# A nanobody against an ACT domain-containing protein

The starting design was a nanobody of 116 residues that lay along a helix of its target, an ACT domain-containing protein from Alphaproteobacteria. All structures and binding effects described here were computed, and none was measured.

Target sequence: MLTMLRAEGRVPQSATRVFPTVQTACFSVTADADPGMLSRVLGPVAKRGLVIDRVNALREEGADPVLLIDMQVSGLDDQGRDIVAAVLSQTVGVRSVLVCDKHAGRAA

Starting nanobody: QVQLQESGGGLVQPGGSLRLSCAASGDTSNFIIYGWYRQSPGKQRELVATINKNGRIMHVYSVKGRFTISRENAKNAWYLQMNSLKPEDTGVYYCHAIDESLDISWGQGTQVTVSS

In silico complex, binder last:
């Protein structure tokens, strides 16, 4: 599991380029367990020209089997995150979308 | 230029109901997704519900069964019926629409406060 660290600002001359707090959007998607589902969930991020930092997909067994997809994306501003969440919510087979920011604290 | 305006917010006791309305003006013919976000103090804005131009609905898990999004086909309006309200539903609710170019339009926000 990645350890989240918060970068603190400081101001030497070489650090006038302070590493910003990296804002990573985390999308937790619950979707139908069907063969094309993962590809459809990844599509909106790719369409915005971004490379996904991390994706985990787990097929959950049970009476109503689902695909649980956790997707982490850096480089989305607040508006882009909101657009991706809304587009995912209307993606065929997606049942729910939860979005939050993850404060990485420091680029690793 | 499209303008979105929310109405229907207010103060309500836990267990109560509110109906939010979003009215759009201007040319909305390119809209494909309509929805609601909310923002509590100190938190980031979060998706609540969406409806597409064909009527498909999604609600986030925390409001499923309590909130209902709807859209009037003949009007530039969509709604959020909010039942069984809880204090954690308190926040500013923003309507939004996404067009075919995947650009988003926002309303100004309406306050919903759920408290005794």
């Amino acid at each position: 599991m990645l350890t989240m660290l918060r970068a603190e600002g400081r101001v030497p001359q070489s650090a006038t380029r302070v590493f910003p707090t990296v804002q990573t959007a985390c999308f937790s998607v619950t979707a139908d367990a069907d063969p094309g589902m993962l590809s459809r969930v990844l599509g909106p991020v790719a369409k915005r020209g971004l490379v996904i930092d991390r994706v985990n997909a787990l097929r959950e067994e049970g009476a109503d089997p689902v695909l649980l997809i956790d997707m982490q994306v850096s480089g989305l501003d607040d508006q882009g995150r909101d657009i991706v969440a809304a587009v995912l919510s209307q993606t065929v087979g997606v049942r729910s979308v939860l979005v939050c920011d993850k404060h990485a604290g420091r680029a690793a | 230029q499209v303008q979105l305006q929310e109405s229907g917010g207010g103060l309500v006791q836990p267990g109560g109901s509110l109906r939010l309305s979003c009215a759009a003006s201007g040319d909305t013919s390119n809209f494909i997704i309509y929805g609601w976000y909310r923002q509590s103090p100190g938190k980031q804005r979060e998706l609540v519900a969406t409806i597409n131009k064909n009527g498909r609905i999604m609600h986030v898990y925390s409001v499923k069964g309590r909130f209902t999004i709807s859209r009037e086909n003949a009007k530039n309006a969509w709604y959020l019926q909010m039942n069984s309200l809880k204090p954690e539903d308190t926040g500013v609710y923003y309507c939004h629409a996404i067009d075919e170019s995947l650009d988003i339009s926002w309303g100004q926000g309406t306050q919903v406060t759920v408290s005794s």

Residues are numbered sequentially along each chain, without an antibody numbering scheme.

The nanobody's framework gripped one end of the helix. Its Arg45 formed a salt bridge with target Asp82, Tyr37 and Trp106 also met that aspartate, Leu47 rested on target Ala85, and Gln44 reached target Arg81, Cys100 and Asp101. From CDR3, Ile98 and Ile104 covered target Ile83, while Leu102 leaned on target Lys47 in another helix.

At the other end, Ile33 of CDR1 lay against target Val87 and Gln90. CDR2 surrounded target Ser89 and Gln90 with hydrogen bonds from Thr50, Asn52 and Arg56, and its Met58 sat against Ser89.

## The end of the helix and the adjoining strand

Round 1 combined M58N in CDR2 with S101D in CDR3, and the pair was predicted to boost binding. Binder Met58 had simply rested against target Ser89. Asn58 kept that contact and added hydrogen bonds to the backbone of target Ser89, Val94 and Arg95. A short amide can both donate and accept hydrogen bonds, which suits the exposed backbone where a helix gives way to a loop and strand.

Binder position 101 had no lasting contact as either serine or aspartate. Elsewhere, binder Gln44 lost its hydrogen bond to target Arg81 and gained one to target Asp101. The asparagine offered the more visible explanation, but the replacements were not separated, and both passed into the current lead.

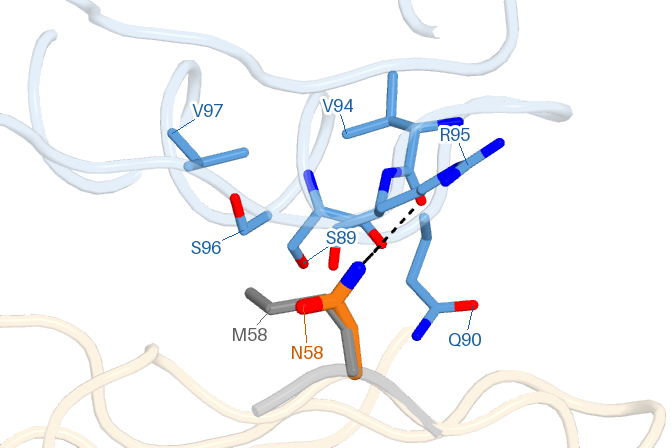
The M58N site with target Ser89, Val94 and Arg95, showing the old side chain in gray, the new one in orange and target residues in blue. Only one of the repeated predictions is pictured each time, with dashes for its possible hydrogen bonds; the text goes by what most predictions agree on, which may be fewer bonds.

In round 2, I33L and N52D together were predicted to diminish binding sharply. The variant could not be placed reliably on the target, so its contacts were unknown. Binder Ile33 had fitted against target Val87 and Gln90, and Asn52 had hydrogen-bonded to Gln90. Leucine branches farther from the backbone than isoleucine, and aspartate exchanges a hydrogen-bond donor for a negative charge. Either difference could have upset the fit, and neither was kept.

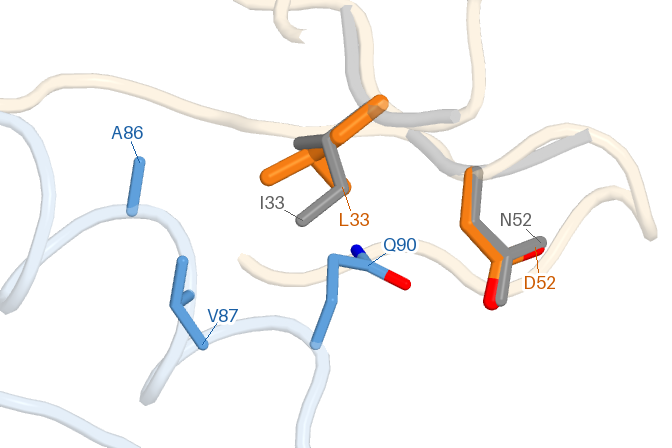
I33L and N52D near target Ala86, Val87 and Gln90, with the variant laid onto the earlier design's pose.

Round 3 paired R56D with I104Y and was also predicted to diminish binding greatly, leaving no dependable model of the complex. Binder Arg56 had hydrogen-bonded to the backbone of target Ser89 and Val94. Aspartate lacks both the reach and the donor groups to serve backbone carbonyls in that way. Binder Ile104 had lain against target Gln79 and Ile83, where a tyrosine ring may have been too bulky. The loss could not be assigned to one site, and the current lead stood.

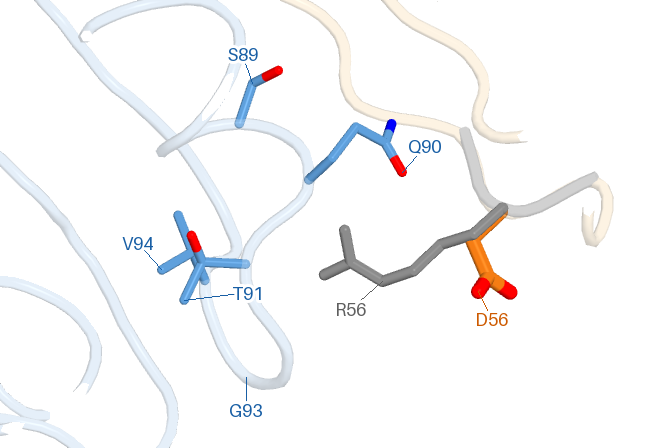
R56D beside target Ser89, Gln90 and Val94, with the variant superimposed on the earlier design's pose.

A large drop in predicted binding followed in round 4, which introduced I33T and I57Q. No trustworthy pose emerged. Threonine branches as isoleucine does, but it is smaller and carries a hydroxyl, so it would offer target Val87 less nonpolar surface. Binder Ile57 had only grazed target Gln90, which made position 33 the likelier cause, though this round did not establish that. Both replacements were dropped.

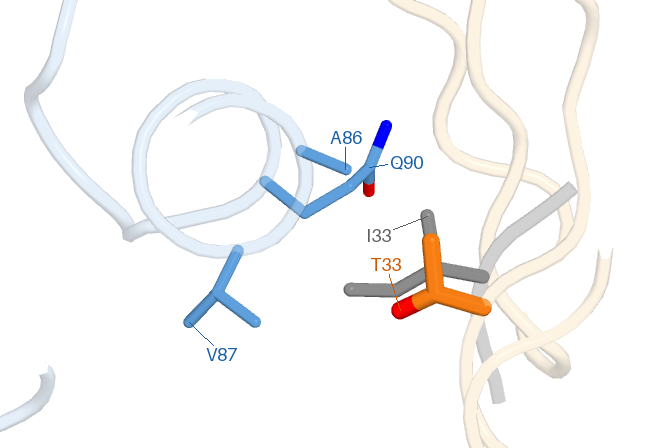
I33T facing target Ala86, Val87 and Gln90.

Round 5 joined I33L to N58S, a combination predicted to diminish binding severely. The variant had no well-defined position on the target. Besides reshaping the contact with target Val87, it shortened binder residue 58, and serine probably could not span the backbone groups that asparagine had reached. The two effects could not be told apart, and the current lead was retained.

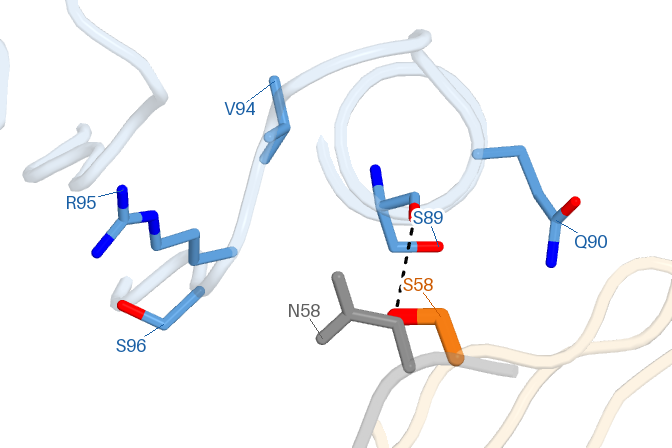
N58S alongside target Ser89, Val94 and Arg95.

I33N, made alone in round 6, was predicted to diminish binding greatly. Here too the pose was uncertain, but the loss could be traced to a single position. An amide is a poor partner for the methyl groups of target Val87, so the result suggested that binder Ile33 supplied an important nonpolar contact among the hydrogen bonds. The isoleucine stayed.

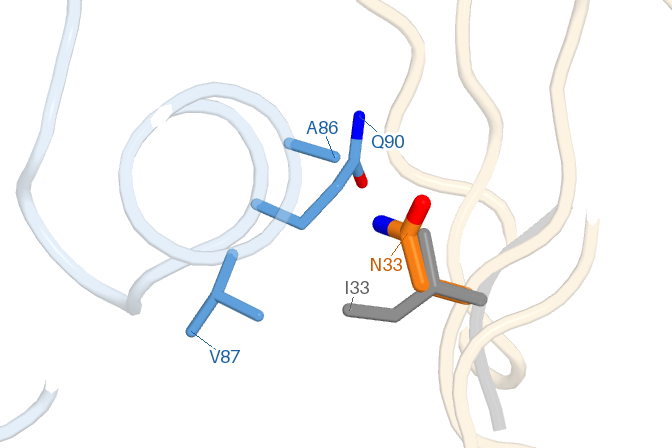
I33N next to target Ala86, Val87 and Gln90.

## The margins of CDR1 and CDR2

Round 7 tested I32Y, which was predicted to leave binding essentially unchanged. Binder Ile32 had made no persistent contact, and the longer tyrosine only brushed target Val87. Farther away, binder Gln44 gained a contact with target Cys100 and lost its hydrogen bond to target Asp101. The ring apparently buried too little surface to help, and it was not adopted.

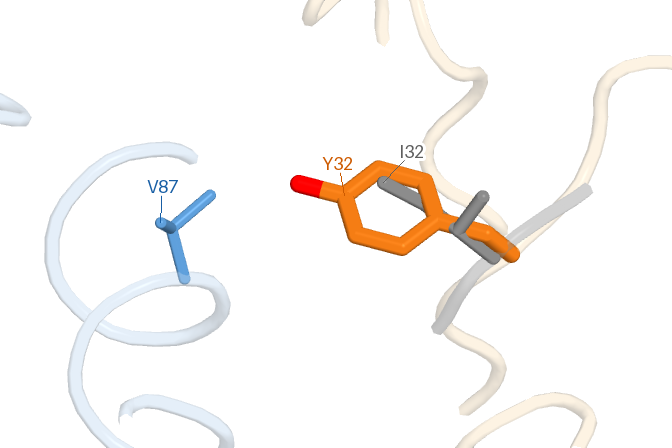
I32Y and target Val87.

The replacements of round 8, I51L and N58D, were together predicted to diminish binding steeply. No reliable arrangement of the two chains was found. Aspartate has nearly the shape of binder Asn58 but cannot donate hydrogen bonds from its side chain, and its charge would be unwelcome near the target's backbone carbonyls. Binder Ile51 had scarcely met target Gln90, although leucine might have altered the support beneath CDR2. Neither explanation was tested separately, and the pair was set aside.

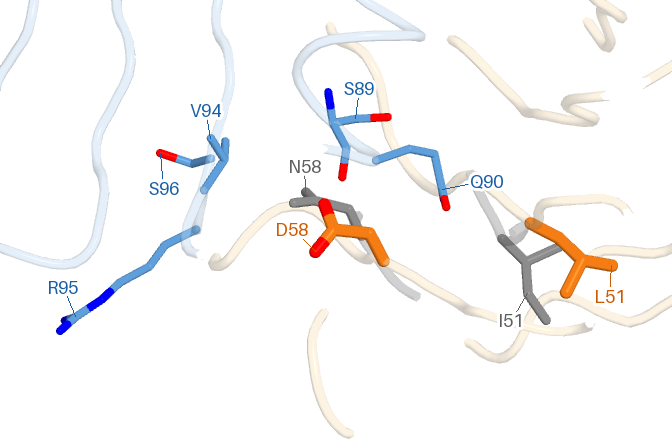
N58D and I51L, with target Ser89, Gln90, Val94 and Arg95.

In round 9, the single replacement I57T was predicted to boost binding. The contacts did not explain the gain, since binder residue 57 only skimmed target Gln90 before and after. Threonine keeps the branching that favors an extended backbone while being more comfortable in water, which may have suited this spot between Arg56 and Asn58 of the binder. This variant became the current lead.

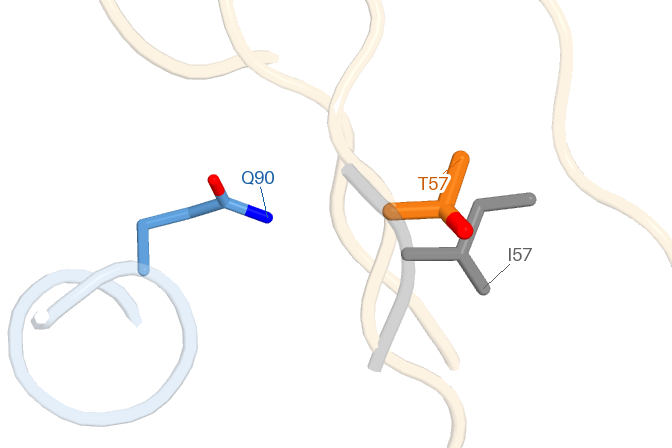
I57T near target Gln90.

Round 10 returned to I32Y, and this time it was predicted to diminish binding. As before, the tyrosine made only a glancing contact with target Val87 where isoleucine had made no steady one. The background differed from round 7 only by binder Thr57, and the contacts gave no reason for the different result. Tyrosine had helped in neither setting, so Ile32 remained.

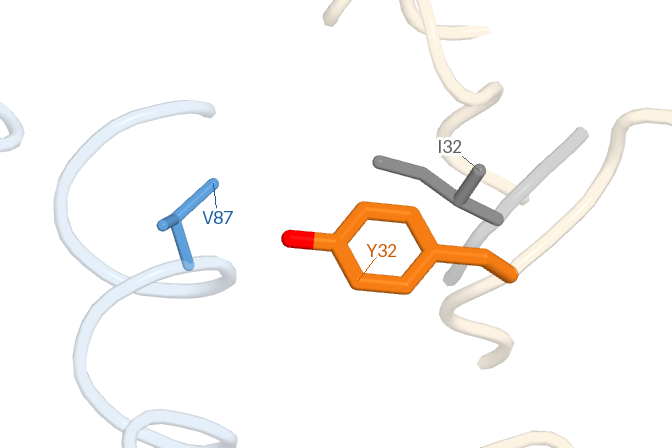
I32Y in relation to target Val87.

## CDR3 and the surrounding loops

Round 11 brought together N58M and I104K, which were predicted to diminish binding by a wide margin. The model could not settle on a pose. Restoring methionine removed the amide that, in the current lead, bonded to the backbone of target Ser89 and Val94. Yet the starting design had bound in a defined pose in the model with Met58, so suspicion also fell on the lysine, which put a charge where binder Ile104 had covered target Ile83. Neither was carried forward.

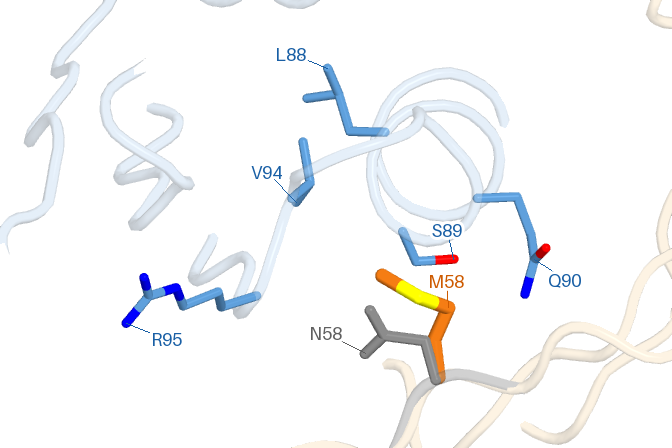
N58M near target Ser89, Val94 and Arg95, with the variant overlaid on the earlier design's pose.

N54R and L102D, combined in round 12, were predicted to boost binding. Binder Leu102 had rested against target Lys47 without answering its charge. Asp102 preserved the contact and added a salt bridge, while binder Ile98 gained a contact with target Ala86. Position 54 of the binder had no stable target contact as asparagine or arginine. The new charge pair was a plausible source of the gain, though it was never isolated, and both replacements entered the current lead.

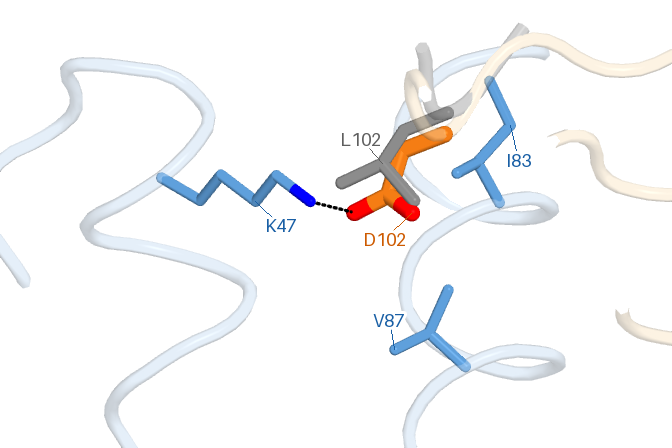
L102D with target Lys47, Ile83 and Val87.

Round 13 introduced N30S in CDR1, with no appreciable change in predicted binding. Neither side chain held a contact with the target, consistent with an exchange of small polar residues outside the interface. Binder Asn30 was retained.

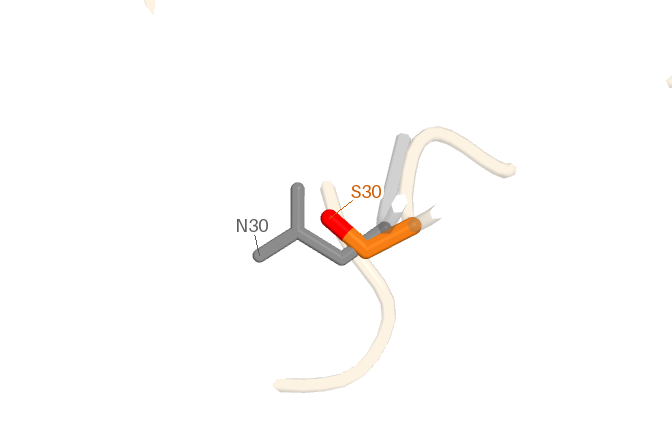
The N30S site, with no target residue close enough to be drawn.

## Around target Gln90

In round 14, I51T and N52R were predicted to diminish binding heavily. The variant lacked a credible pose. Binder Asn52 had fitted against target Gln90 and hydrogen-bonded to it, an arrangement that the much longer, charged arginine might not reproduce. Threonine could also have weakened the nonpolar support that binder Ile51 gave the loop. Their shares in the loss were unresolved, and both were discarded.

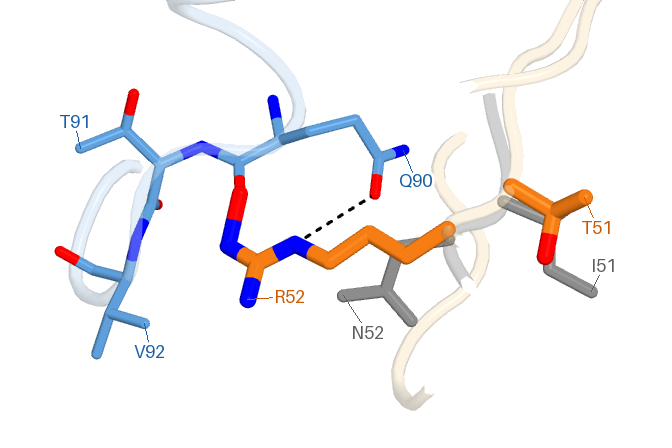
N52R and I51T beside target Gln90, Thr91 and Val92.

Round 15 combined I33T with I51L and was likewise predicted to diminish binding greatly. This time the contacts could be read. Binder Thr33 still lay against target Gln90 but had lost Val87, while Leu51 grazed Gln90 much as isoleucine had. The missing valine contact fitted the inference from round 6, although a contribution from leucine could not be excluded. The current lead was unchanged.

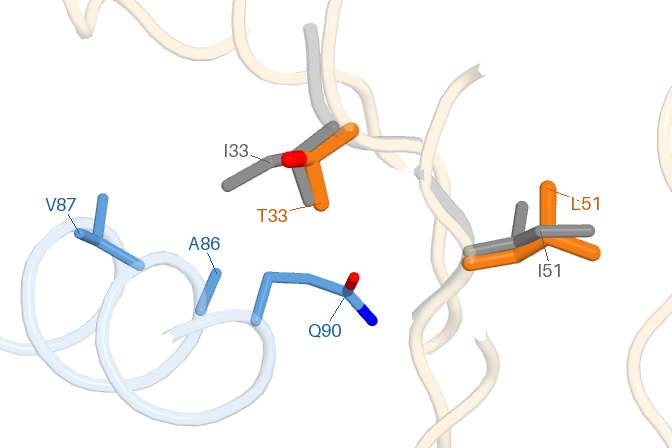
I33T and I51L near target Ala86, Val87 and Gln90.

I51Y, tested alone in round 16, was predicted to diminish binding. Both side chains made only marginal contact with target Gln90, so the interface offered no direct explanation. The larger ring may have disturbed the way CDR2 sat against the nanobody's own core. Binder Ile51 was kept.

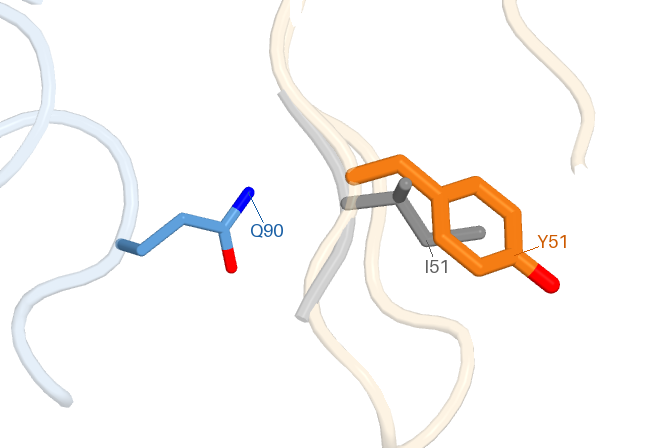
I51Y and target Gln90.

## The whole interface

The best design was the one from round 12, carrying N54R, I57T, M58N, S101D and L102D. It was predicted to bind far better than the starting nanobody, and its interface was modelled with confidence.

Final nanobody: QVQLQESGGGLVQPGGSLRLSCAASGDTSNFIIYGWYRQSPGKQRELVATINKRGRTNHVYSVKGRFTISRENAKNAWYLQMNSLKPEDTGVYYCHAIDEDDDISWGQGTQVTVSS

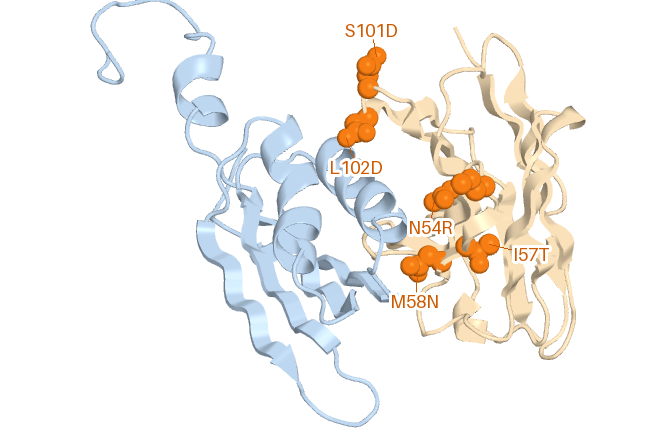
The final complex, with the target in pale blue, the binder in pale orange and the side chains that differ from the start as orange spheres.

## What the target wants from a binder

The predictions favored nonpolar cover along the helix, with binder Ile33 against target Val87, Ile98 against Ile83 and Ala86, and Ile104 against Gln79 and Ile83. The evidence was firmest at position 33, where asparagine alone caused a large predicted loss and every variant bearing leucine or threonine also fared badly.

Around target Ser89 and Gln90 and the backbone beyond them, the favored binder residues were Thr50, Asn52, Arg56 and Asn58, all able to donate hydrogen bonds. Variants with aspartate at 52, 56 or 58 ranked far lower, though each carried a second replacement. Next to these contacts, the predictions preferred isoleucine at binder position 51 and threonine at 57, and gave no support to tyrosine at 32 or 51.

Charge appeared to belong where the target offered an opposite charge, as with binder Asp102 at target Lys47 and binder Arg45 at target Asp82. The latter pair and its framework neighbors, Tyr37 and Trp106, persisted but were never varied. Overall, the predictions favored keeping charged or polar groups off the target's nonpolar patch and keeping negative charge away from the backbone at the end of its helix.